The surface this nanobody covers lies on a NIPSNAP domain-containing protein from a Dehalococcoidia bacterium. It combines helices, neighbouring strands and a connecting loop, with both hydrophobic and charged side chains on show. All structures and binding outcomes here are computed, and none comes from an experiment.

Target sequence: MECRAPWNWQIVRRCGWLRMILMRTGEQSLKLKELKIKEKTMVAQIRTYTINKGMMDSWLELFDKEIRPVHEGLGIPIVSTYVSADGADFVWIRTFATAEEIPDKEAAYFASDGRKALGSKPTDHIAKMDVRLVEEVLQTAE

Starting nanobody: QVQLVESGGGLVQPGRSLRLSCAASGYKFDIFAFAWYRQAPGKQRELVASIFILDYTKYADSVKGRFTISRDNGKNTVYLQMNSLKPEDTAVYYCNVPGEDYWGQGTQVTVSS

Structure prediction before any mutation:
């Protein structure tokens, strides 16, 4: 199997990761892209929801009693939940075994009976969403 | 008060392209997940394409490589670019916000000589 980059970048591939090698041809274009064949690296979504004024208590109840169980039933761990110091944002982190499983897990979540039963309740609480994908580093195994 | 309005359908010859649009209104924030479904006469509605947060996408096998789902950040609008259309793509196309049971009237796509 061979991985290729468009443009002047080439990917030197094989089973494992390789440092991207940038190479130029002709008009000083670099060709080789380091291709990292993804070892299974856990990733997380850091999700920050600004909650509509006056709705944080209702949101926390909805999340804990209805949203979390749906995630648990689908094998999507929720690692932690926080409320910002100003009381306006709910921050929560859910994890995936690899980034590659995210589309399938998200599709399963939105197709699940548990999520469908919620209807618009989650969106009724939310003024804004921000989501950031991060990779696990510096594990604290104890 | 949520409304989903599909548009862009029409009659086209095989091999041509169409671009469908769907506007979602009645939401107070940016929607990050959309899906397109289609329903041919006498058949059940089937999932065609989904787009999720961070623009992760999934496609039905029958449309992979021909259809592209995309969205306009900040406008709660989702698109379906349909290239290389075939007669079997003939259907009413619906957009949907995954997890919610709102459906519009859809937009008809007919691929015929």
């Amino acid at each position: 199997m061979e991985c290729r980059a468009p443009w002047n970048w080439q990917i030197v591939r094989r089973c494992g990761w390789l440092r991207m090698i940038l190479m130029r041809t002709g008009e000083q274009s670099l060709k080789l892209k380091e291709l990292k064949i993804k070892e299974k690296t856990m990733v997380a979504q850091i999700r920050t929801y600004t909650i509509n004024k006056g709705m944080m208590d209702s949101w926390l109840e909805l999340f804990d009693k209805e949203i979390r169980p749906v995630h648990e039933g689908l094998g999507i761990p929720i690692v932690s939940t926080y409320v910002s110091a100003d009381g306006a944002d709910f921050v929560w982190i859910r994890t995936f075994a690899t980034a590659e499983e995210i589309p399938d897990k998200e599709a399963a979540y939105f197709a699940s009976d548990g999520r469908k039963a919620l209807g618009s309740k989650p969106t009724d609480h939310i003024a804004k969403m921000d989501v950031r994908l991060v990779e696990e580093v510096l594990q604290t195994a104890e | 008060q949520v409304q989903l309005v599909e548009s862009g359908g029409g009659l086209v010859q095989p091999g041509r392209s169409l671009r469908l649009s769907c506007a979602a209104s009645g939401y107070k924030f940016d929607i990050f997940a959309f899906a397109w479904y289609r329903q041919a006469p006498g058949k059940q509605r089937e999932l065609v394409a989904s787009i999720f947060i961070l623009d992760y996408t999934k496609y039905a096998d029958s449309v992979k490589g021909r259809f592209t789902i995309s969205r306009d950040n900040g406008k709660n609008t989702v698109y379906l670019q349909m290239n290389s259309l075939k007669p079997e793509d003939t259907a009413v196309y619906y957009c949907n916000v995954p997890g919610e049971d709102y459906w519009g009237q859809g937009t008809q796509v007919t691929v015929s000589s």

Numbering runs sequentially along each chain and follows no antibody scheme. Every replacement is made in the nanobody, and each design is compared with the template, the best design up to that point.

What does Phe52→Arg do in CDR2, where the phenylalanine lies against Glu106, Ala107 and Phe110 of a target helix?

Prediction: The modelled interaction gets much weaker, and no reliable binding pose emerges. Although the target's Glu106 offers an opposite charge, arginine probably cannot stand in for a flat, nonpolar ring on this patch.

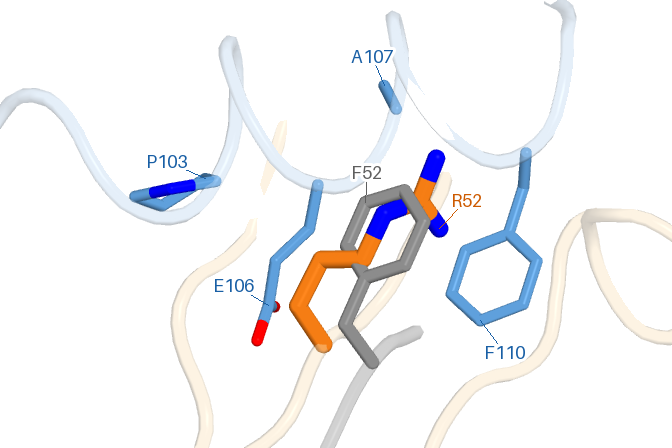
Phe52→Arg is shown near target Glu106, Ala107 and Phe110, with the old side chain gray, the new one orange and target residues blue. The close-ups each come from a single predicted structure, whose polar contacts are dashed; the text counts only contacts that most of the models share.

Tyr56, also in CDR2, rests on the target's Ile102 and Pro103. What follows from Tyr56→Ile?

Prediction: Binding is predicted to fall sharply, leaving the nanobody's placement uncertain. Aromatic rings stack well against proline, and a shorter, branched side chain may cover too little of this spot.

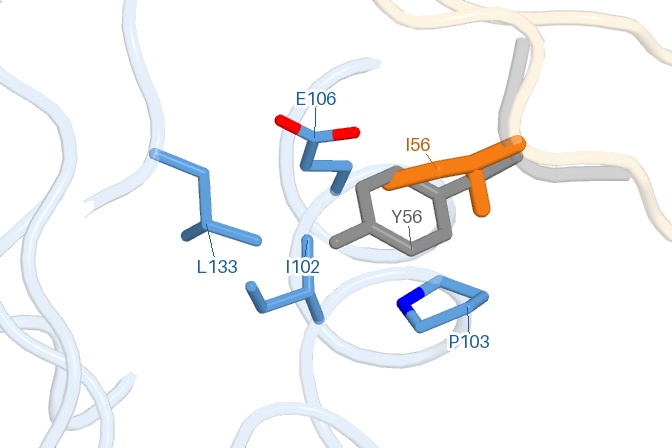
Tyr56→Ile is shown with target Ile102, Pro103, Glu106 and Leu133.

Phe29 in CDR1 contacts target Thr123, Ile126 and Met129, while Lys58 in CDR2 touches target Ala107 and forms a salt bridge with Asp104. How does Phe29→Asn/Lys58→Tyr fare?

Prediction: Predicted binding is reduced, with no dependable pose. The pair removes both a hydrophobic contact and a charge pairing, and either loss could be responsible.

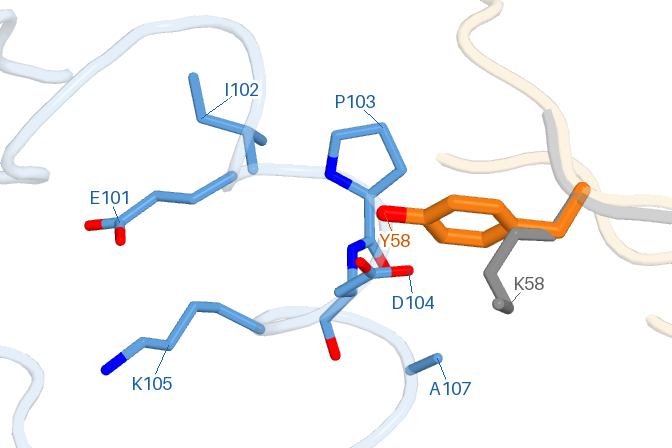
Lys58→Tyr is shown near target Pro103, Asp104 and Ala107, with the variant laid onto the earlier design's pose.

And Phe29→Tyr alone, which adds a hydroxyl to the ring beside target Thr123, Ile126 and Met129?

Prediction: The modelled interaction weakens greatly and the complex is poorly defined. The hydroxyl may be crowded, or buried without a hydrogen-bond partner.

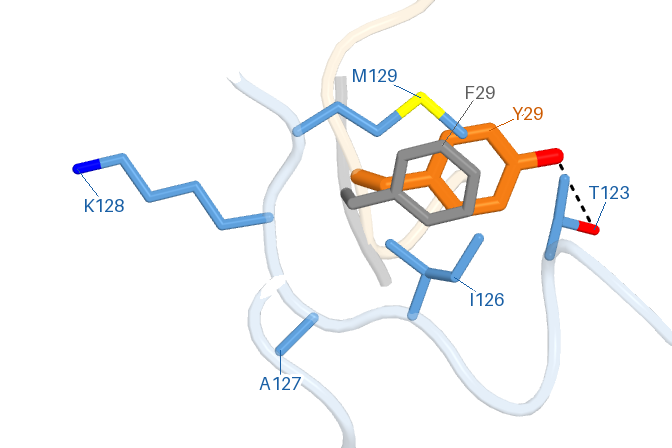
Phe29→Tyr is shown with the target stretch that includes Thr123, Ile126 and Met129.

Ala33 in CDR1 touches target Phe110, and Ile53 in CDR2 touches target Val131. What comes of Ala33→Pro/Ile53→Ala?

Prediction: Predicted binding is greatly improved, and this design becomes the template. Both positions keep their partners, but CDR1 rearranges its contacts. Lys28 gains hydrogen bonds to the target backbone at Thr123 and Ile126, and Ile31 reaches target Met129. Phe29 leaves target Thr123 and Ile126, and Phe32 leaves Met129. A stiffer loop or less bulk at position 53 may allow a better fit, though neither replacement can be credited alone.

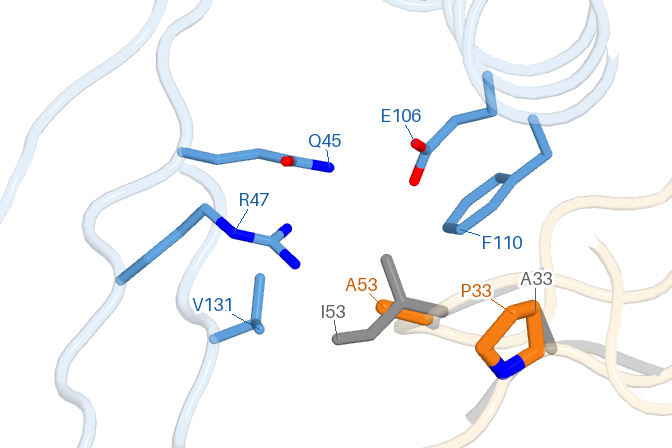
Ala33→Pro/Ile53→Ala is shown with target Arg47, Glu106, Phe110 and Val131.

In this template, Lys58 lies along target Pro103 and Ala107 and still pairs with Asp104. What is the effect of Lys58→Leu?

Prediction: The modelled interaction gets far weaker, and no trustworthy pose is found. Leucine offers nonpolar surface but no charge, which suggests that the salt bridge matters.

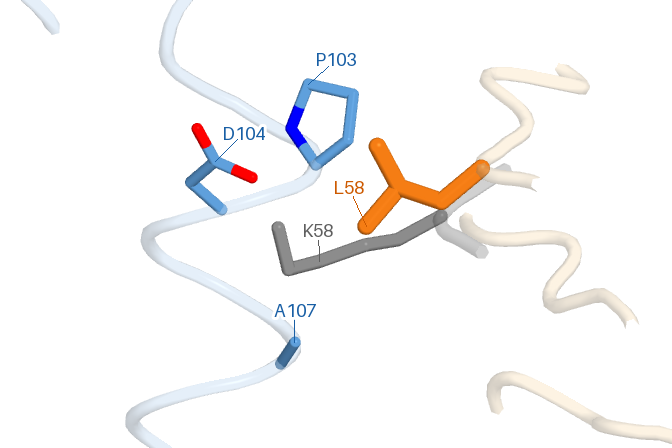
Lys58→Leu is shown with target Pro103, Asp104 and Ala107.

Phe52 covers target Glu106, Ala107 and Phe110, and Leu54 meets target Val131 and Leu133. What if they trade side chains, in Phe52→Leu/Leu54→Phe?

Prediction: Predicted binding drops steeply, without a settled pose. The composition of CDR2 is the same, so shape at each position probably counts for more than overall hydrophobicity.

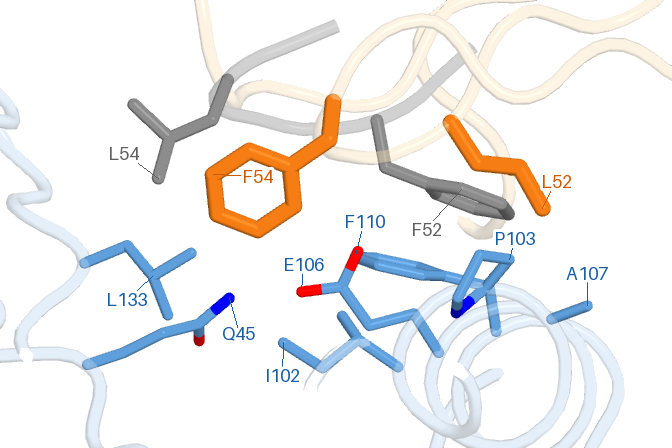
Phe52→Leu/Leu54→Phe is shown with target Glu106, Ala107, Phe110 and Leu133.

In CDR1, Asp30 has no lasting contact with the target, while Ile31 touches its Ile126, Lys128 and Met129. What does Asp30→Glu/Ile31→Leu bring?

Prediction: The modelled interaction gets stronger, and both replacements enter the template. Leu31 shifts along the target strand to Met129, Asp130 and Val131, and the nanobody's Phe32 regains target Met129. Glu30 still has no steady partner, so leucine's different branching is a plausible cause, although it is not tested separately.

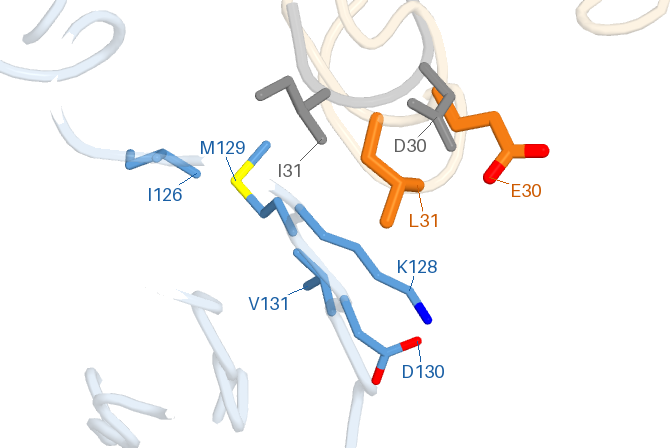
Asp30→Glu/Ile31→Leu is shown with target Ile126 and Lys128 through Val131.

How does Phe52→Val alone affect the contact with target Glu106, Ala107 and Phe110?

Prediction: A large loss of binding is predicted, and the nanobody cannot be placed with confidence. Valine is nonpolar but probably too short to span the helix surface that the ring covers.

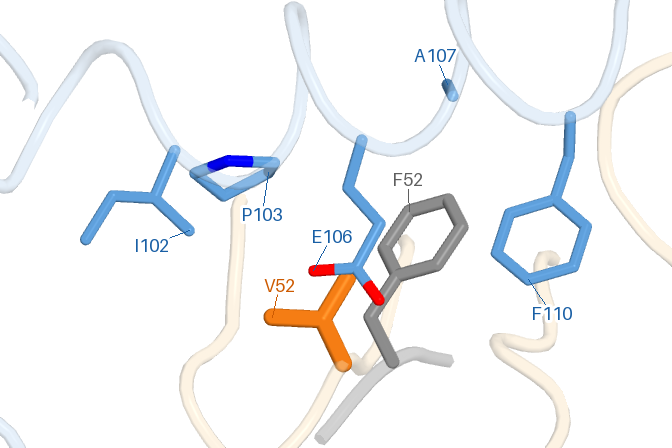
Phe52→Val is shown with target Pro103, Glu106, Ala107 and Phe110.

What about Phe52→Leu/Leu54→Glu, which alters that same helix contact along with the one to target Val131 and Leu133?

Prediction: Predicted binding is heavily reduced, and the pose is unresolved. Besides the missing ring, a charge now stands where leucine met two hydrophobic side chains. Either could be costly.

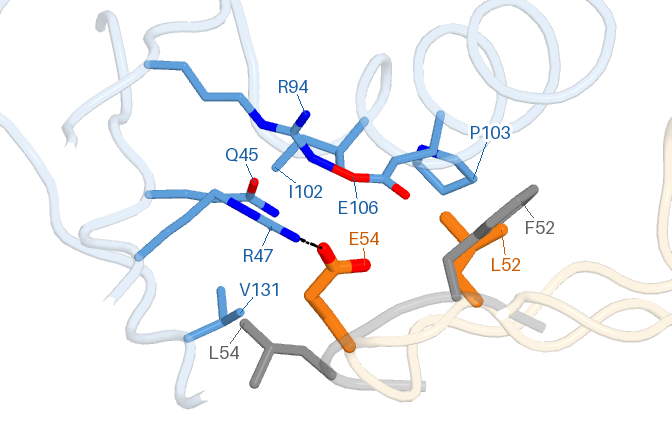
Phe52→Leu/Leu54→Glu is shown with target Arg47, Pro103, Glu106 and Val131.

Phe32 in CDR1 now sits against target Thr123 and Met129. What happens with Phe32→Leu?

Prediction: Predicted binding is improved, making this the template. Leu32 itself only grazes target Thr123. Its neighbour Leu31 moves from target Asp130 and Val131 to Ile126 and Lys128, Glu100 in CDR3 gains target Gly119, and Ala53 loosens from target Val131. The smaller side chain may help indirectly, by letting the loops settle.

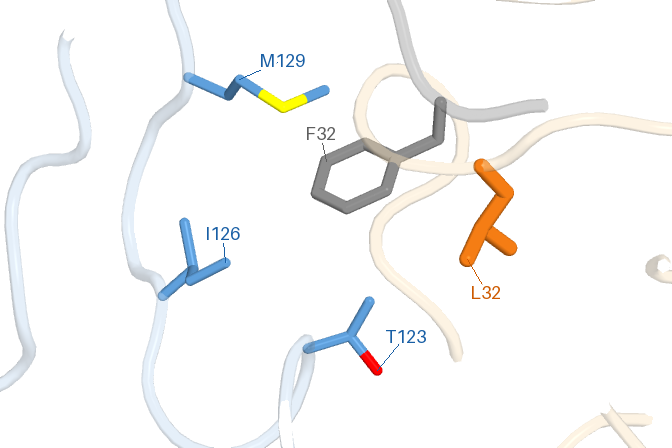
Phe32→Leu is shown with target Thr123, Ile126 and Met129.

Ala53 makes only glancing contact with target Arg47, Glu106 and Val131. Where does Ala53→Tyr lead?

Prediction: The modelled interaction gets weaker. Tyr53 does contact target Met129 and Val131, and hydrogen-bonds to the Met129 backbone, but Leu31 loses target Lys128. The bulky ring may disturb the fit of CDR1 by more than its own contacts repay.

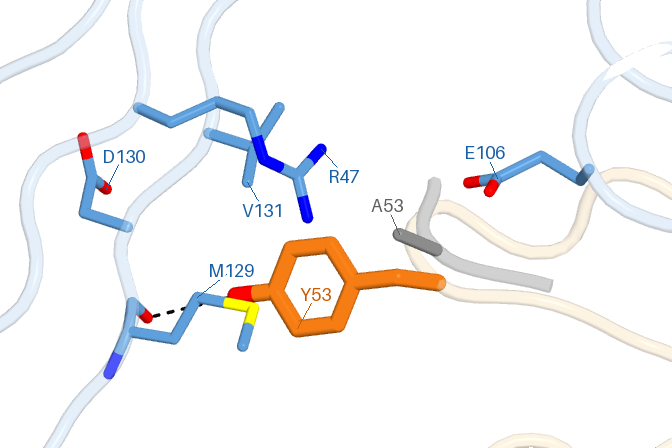
Ala53→Tyr is shown with target Arg47, Glu106, Met129 and Val131.

Tyr27 in CDR1 just brushes target Thr123, and Phe52 still covers target Glu106, Ala107 and Phe110. What results from Tyr27→Leu/Phe52→Leu?

Prediction: Predicted binding is much reduced. Leu27 has no steady partner, and Leu52 contacts target Pro103, Glu106 and Ala107 but misses Phe110. Elsewhere, Pro98 loses target Phe110, Lys58 loses Pro103 and Leu31 loses Lys128. This fits a need for the ring at position 52, though the change at 27 may contribute.

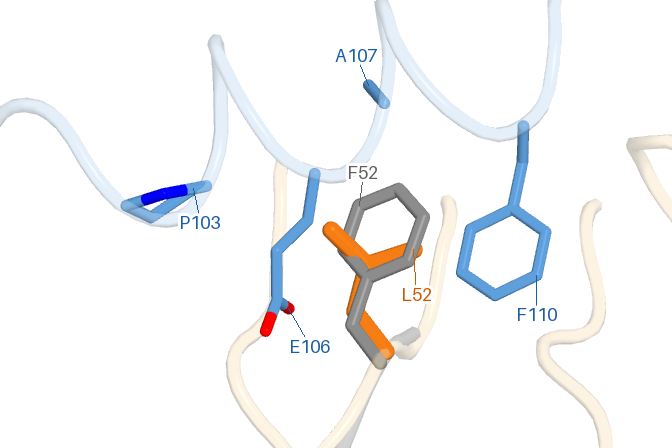
Phe52→Leu is shown with target Pro103, Glu106, Ala107 and Phe110.

Lys28 in CDR1 hydrogen-bonds to the target backbone at Ile126. What does Lys28→Gln change?

Prediction: Binding is weaker in the model. Gln28 rests against target Lys128 without making that bond, and Leu31 loses target Ile126. Lysine's reach and charged tip probably suit the backbone carbonyl better.

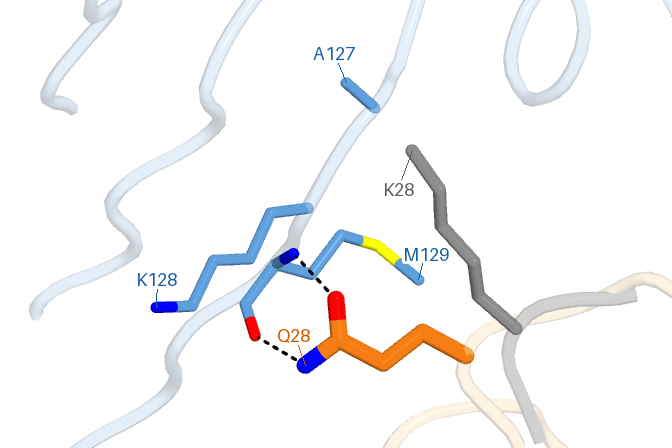
Lys28→Gln is shown with target Ala127, Lys128 and Met129, the old binder laid onto the new pose.

Glu100 in CDR3 lies over target Gly119 and Ser120. How does Glu100→Ile compare?

Prediction: Predicted binding is essentially unchanged, and the template keeps glutamate. Isoleucine touches the same two residues, suggesting that this contact does not depend on charge.

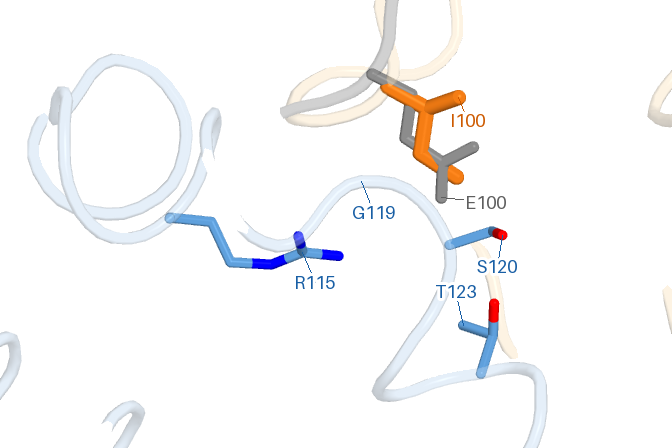
Glu100→Ile is shown with target Arg115, Gly119, Ser120 and Thr123.

Glu30 skims target Met129, and Pro98 in CDR3 leans on target Phe110. What is the outcome of Glu30→Ile/Pro98→Met?

Prediction: The modelled interaction becomes much weaker. Met98 still reaches target Phe110, while Ile30 has no stable contact. Leu31 loses target Ile126 and Lys128, and Glu100 loses target Gly119. Removing proline may loosen CDR3, but CDR1 changes too, so the cause stays open.

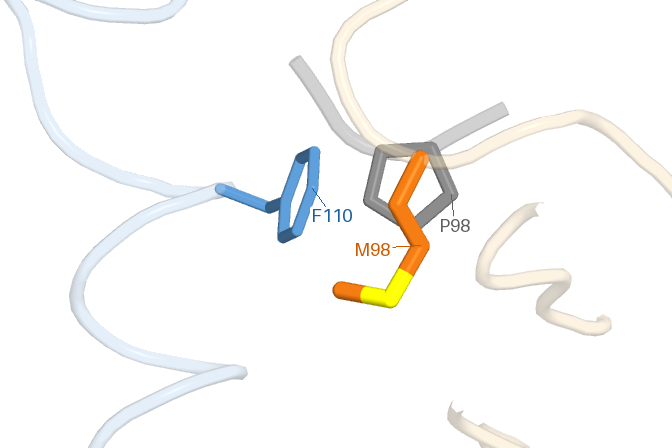
Pro98→Met is shown with target Phe110.

Leu54 now touches target Val131, and Lys58 holds target Pro103, Asp104 and Ala107. What does Leu54→Phe/Lys58→Ser do?

Prediction: Predicted binding falls a long way, and no convincing pose remains. Serine cannot form the salt bridge, echoing the other replacements of Lys58. The larger ring at position 54 may also fit badly, but its share is unknown.

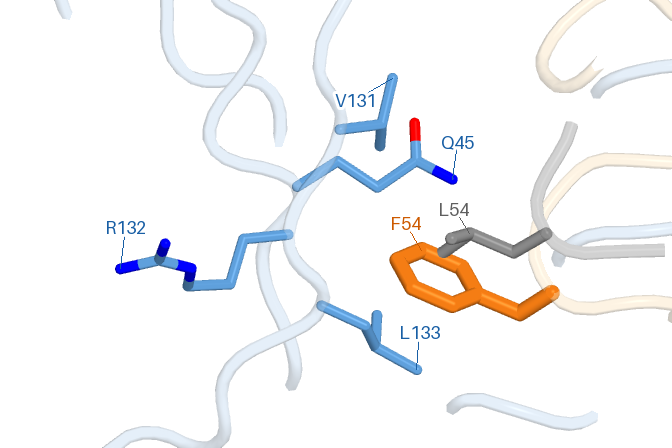
Leu54→Phe is shown with target Gln45, Val131, Arg132 and Leu133.

Pro33 sits against target Phe110. What about Pro33→Ile?

Prediction: The modelled interaction holds about level, and proline stays in the template. Isoleucine keeps the contact with target Phe110, so proline's rigidity appears unnecessary here.

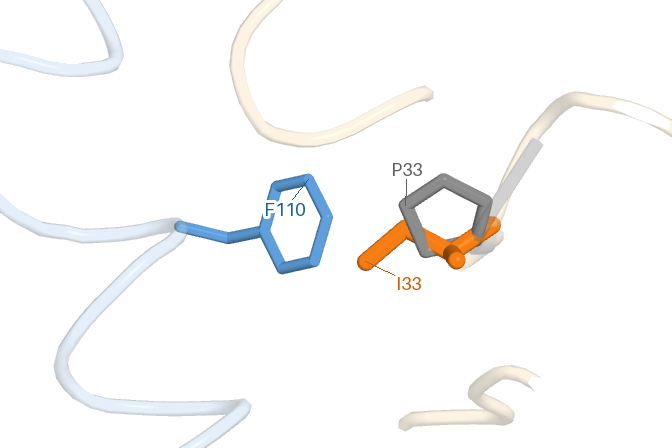
Pro33→Ile is shown with target Phe110.

The best design overall carries Asp30→Glu/Ile31→Leu/Phe32→Leu/Ala33→Pro/Ile53→Ala. Its predicted binding is greatly improved over the starting nanobody, and its interface is modelled with confidence.

Final nanobody: QVQLVESGGGLVQPGRSLRLSCAASGYKFELLPFAWYRQAPGKQRELVASIFALDYTKYADSVKGRFTISRDNGKNTVYLQMNSLKPEDTAVYYCNVPGEDYWGQGTQVTVSS

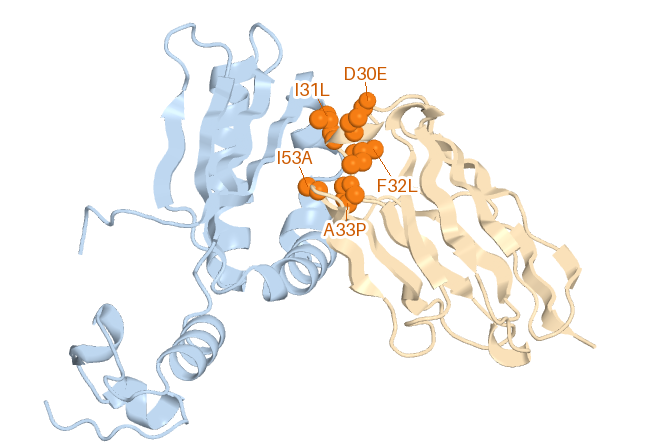
The final complex is shown with the target pale blue, the nanobody pale orange and the side chains that differ from the start as orange spheres.

Against the target's helical face, the predictions favor keeping the nanobody's CDR2 anchors: aromatic Phe52 over Glu106, Ala107 and Phe110, Tyr56 on Ile102 and Pro103, and positively charged Lys58 paired with Asp104. Target Phe110 also takes nonpolar contacts from the nanobody's Pro98 and from position 33, where proline and isoleucine serve about equally.

Along the target's loop and strand, they favor Lys28 for its hydrogen bond to the Ile126 backbone, Leu31 against Ile126, Lys128 and Met129, and Leu54 beside Val131, although positions 31 and 54 are only ever changed alongside others. Leucine is preferred to phenylalanine at nanobody position 32 and alanine to tyrosine at 53, while position 100 accepts glutamate or isoleucine.

The predictions argue against giving up the rings at nanobody positions 52 and 56, removing the charges at 28 and 58 or, at least in the starting design, adding a hydroxyl to Phe29. They also caution against adding bulk simply to gain contacts, since this surface appears to reward side chains that let the neighbouring loops fit together.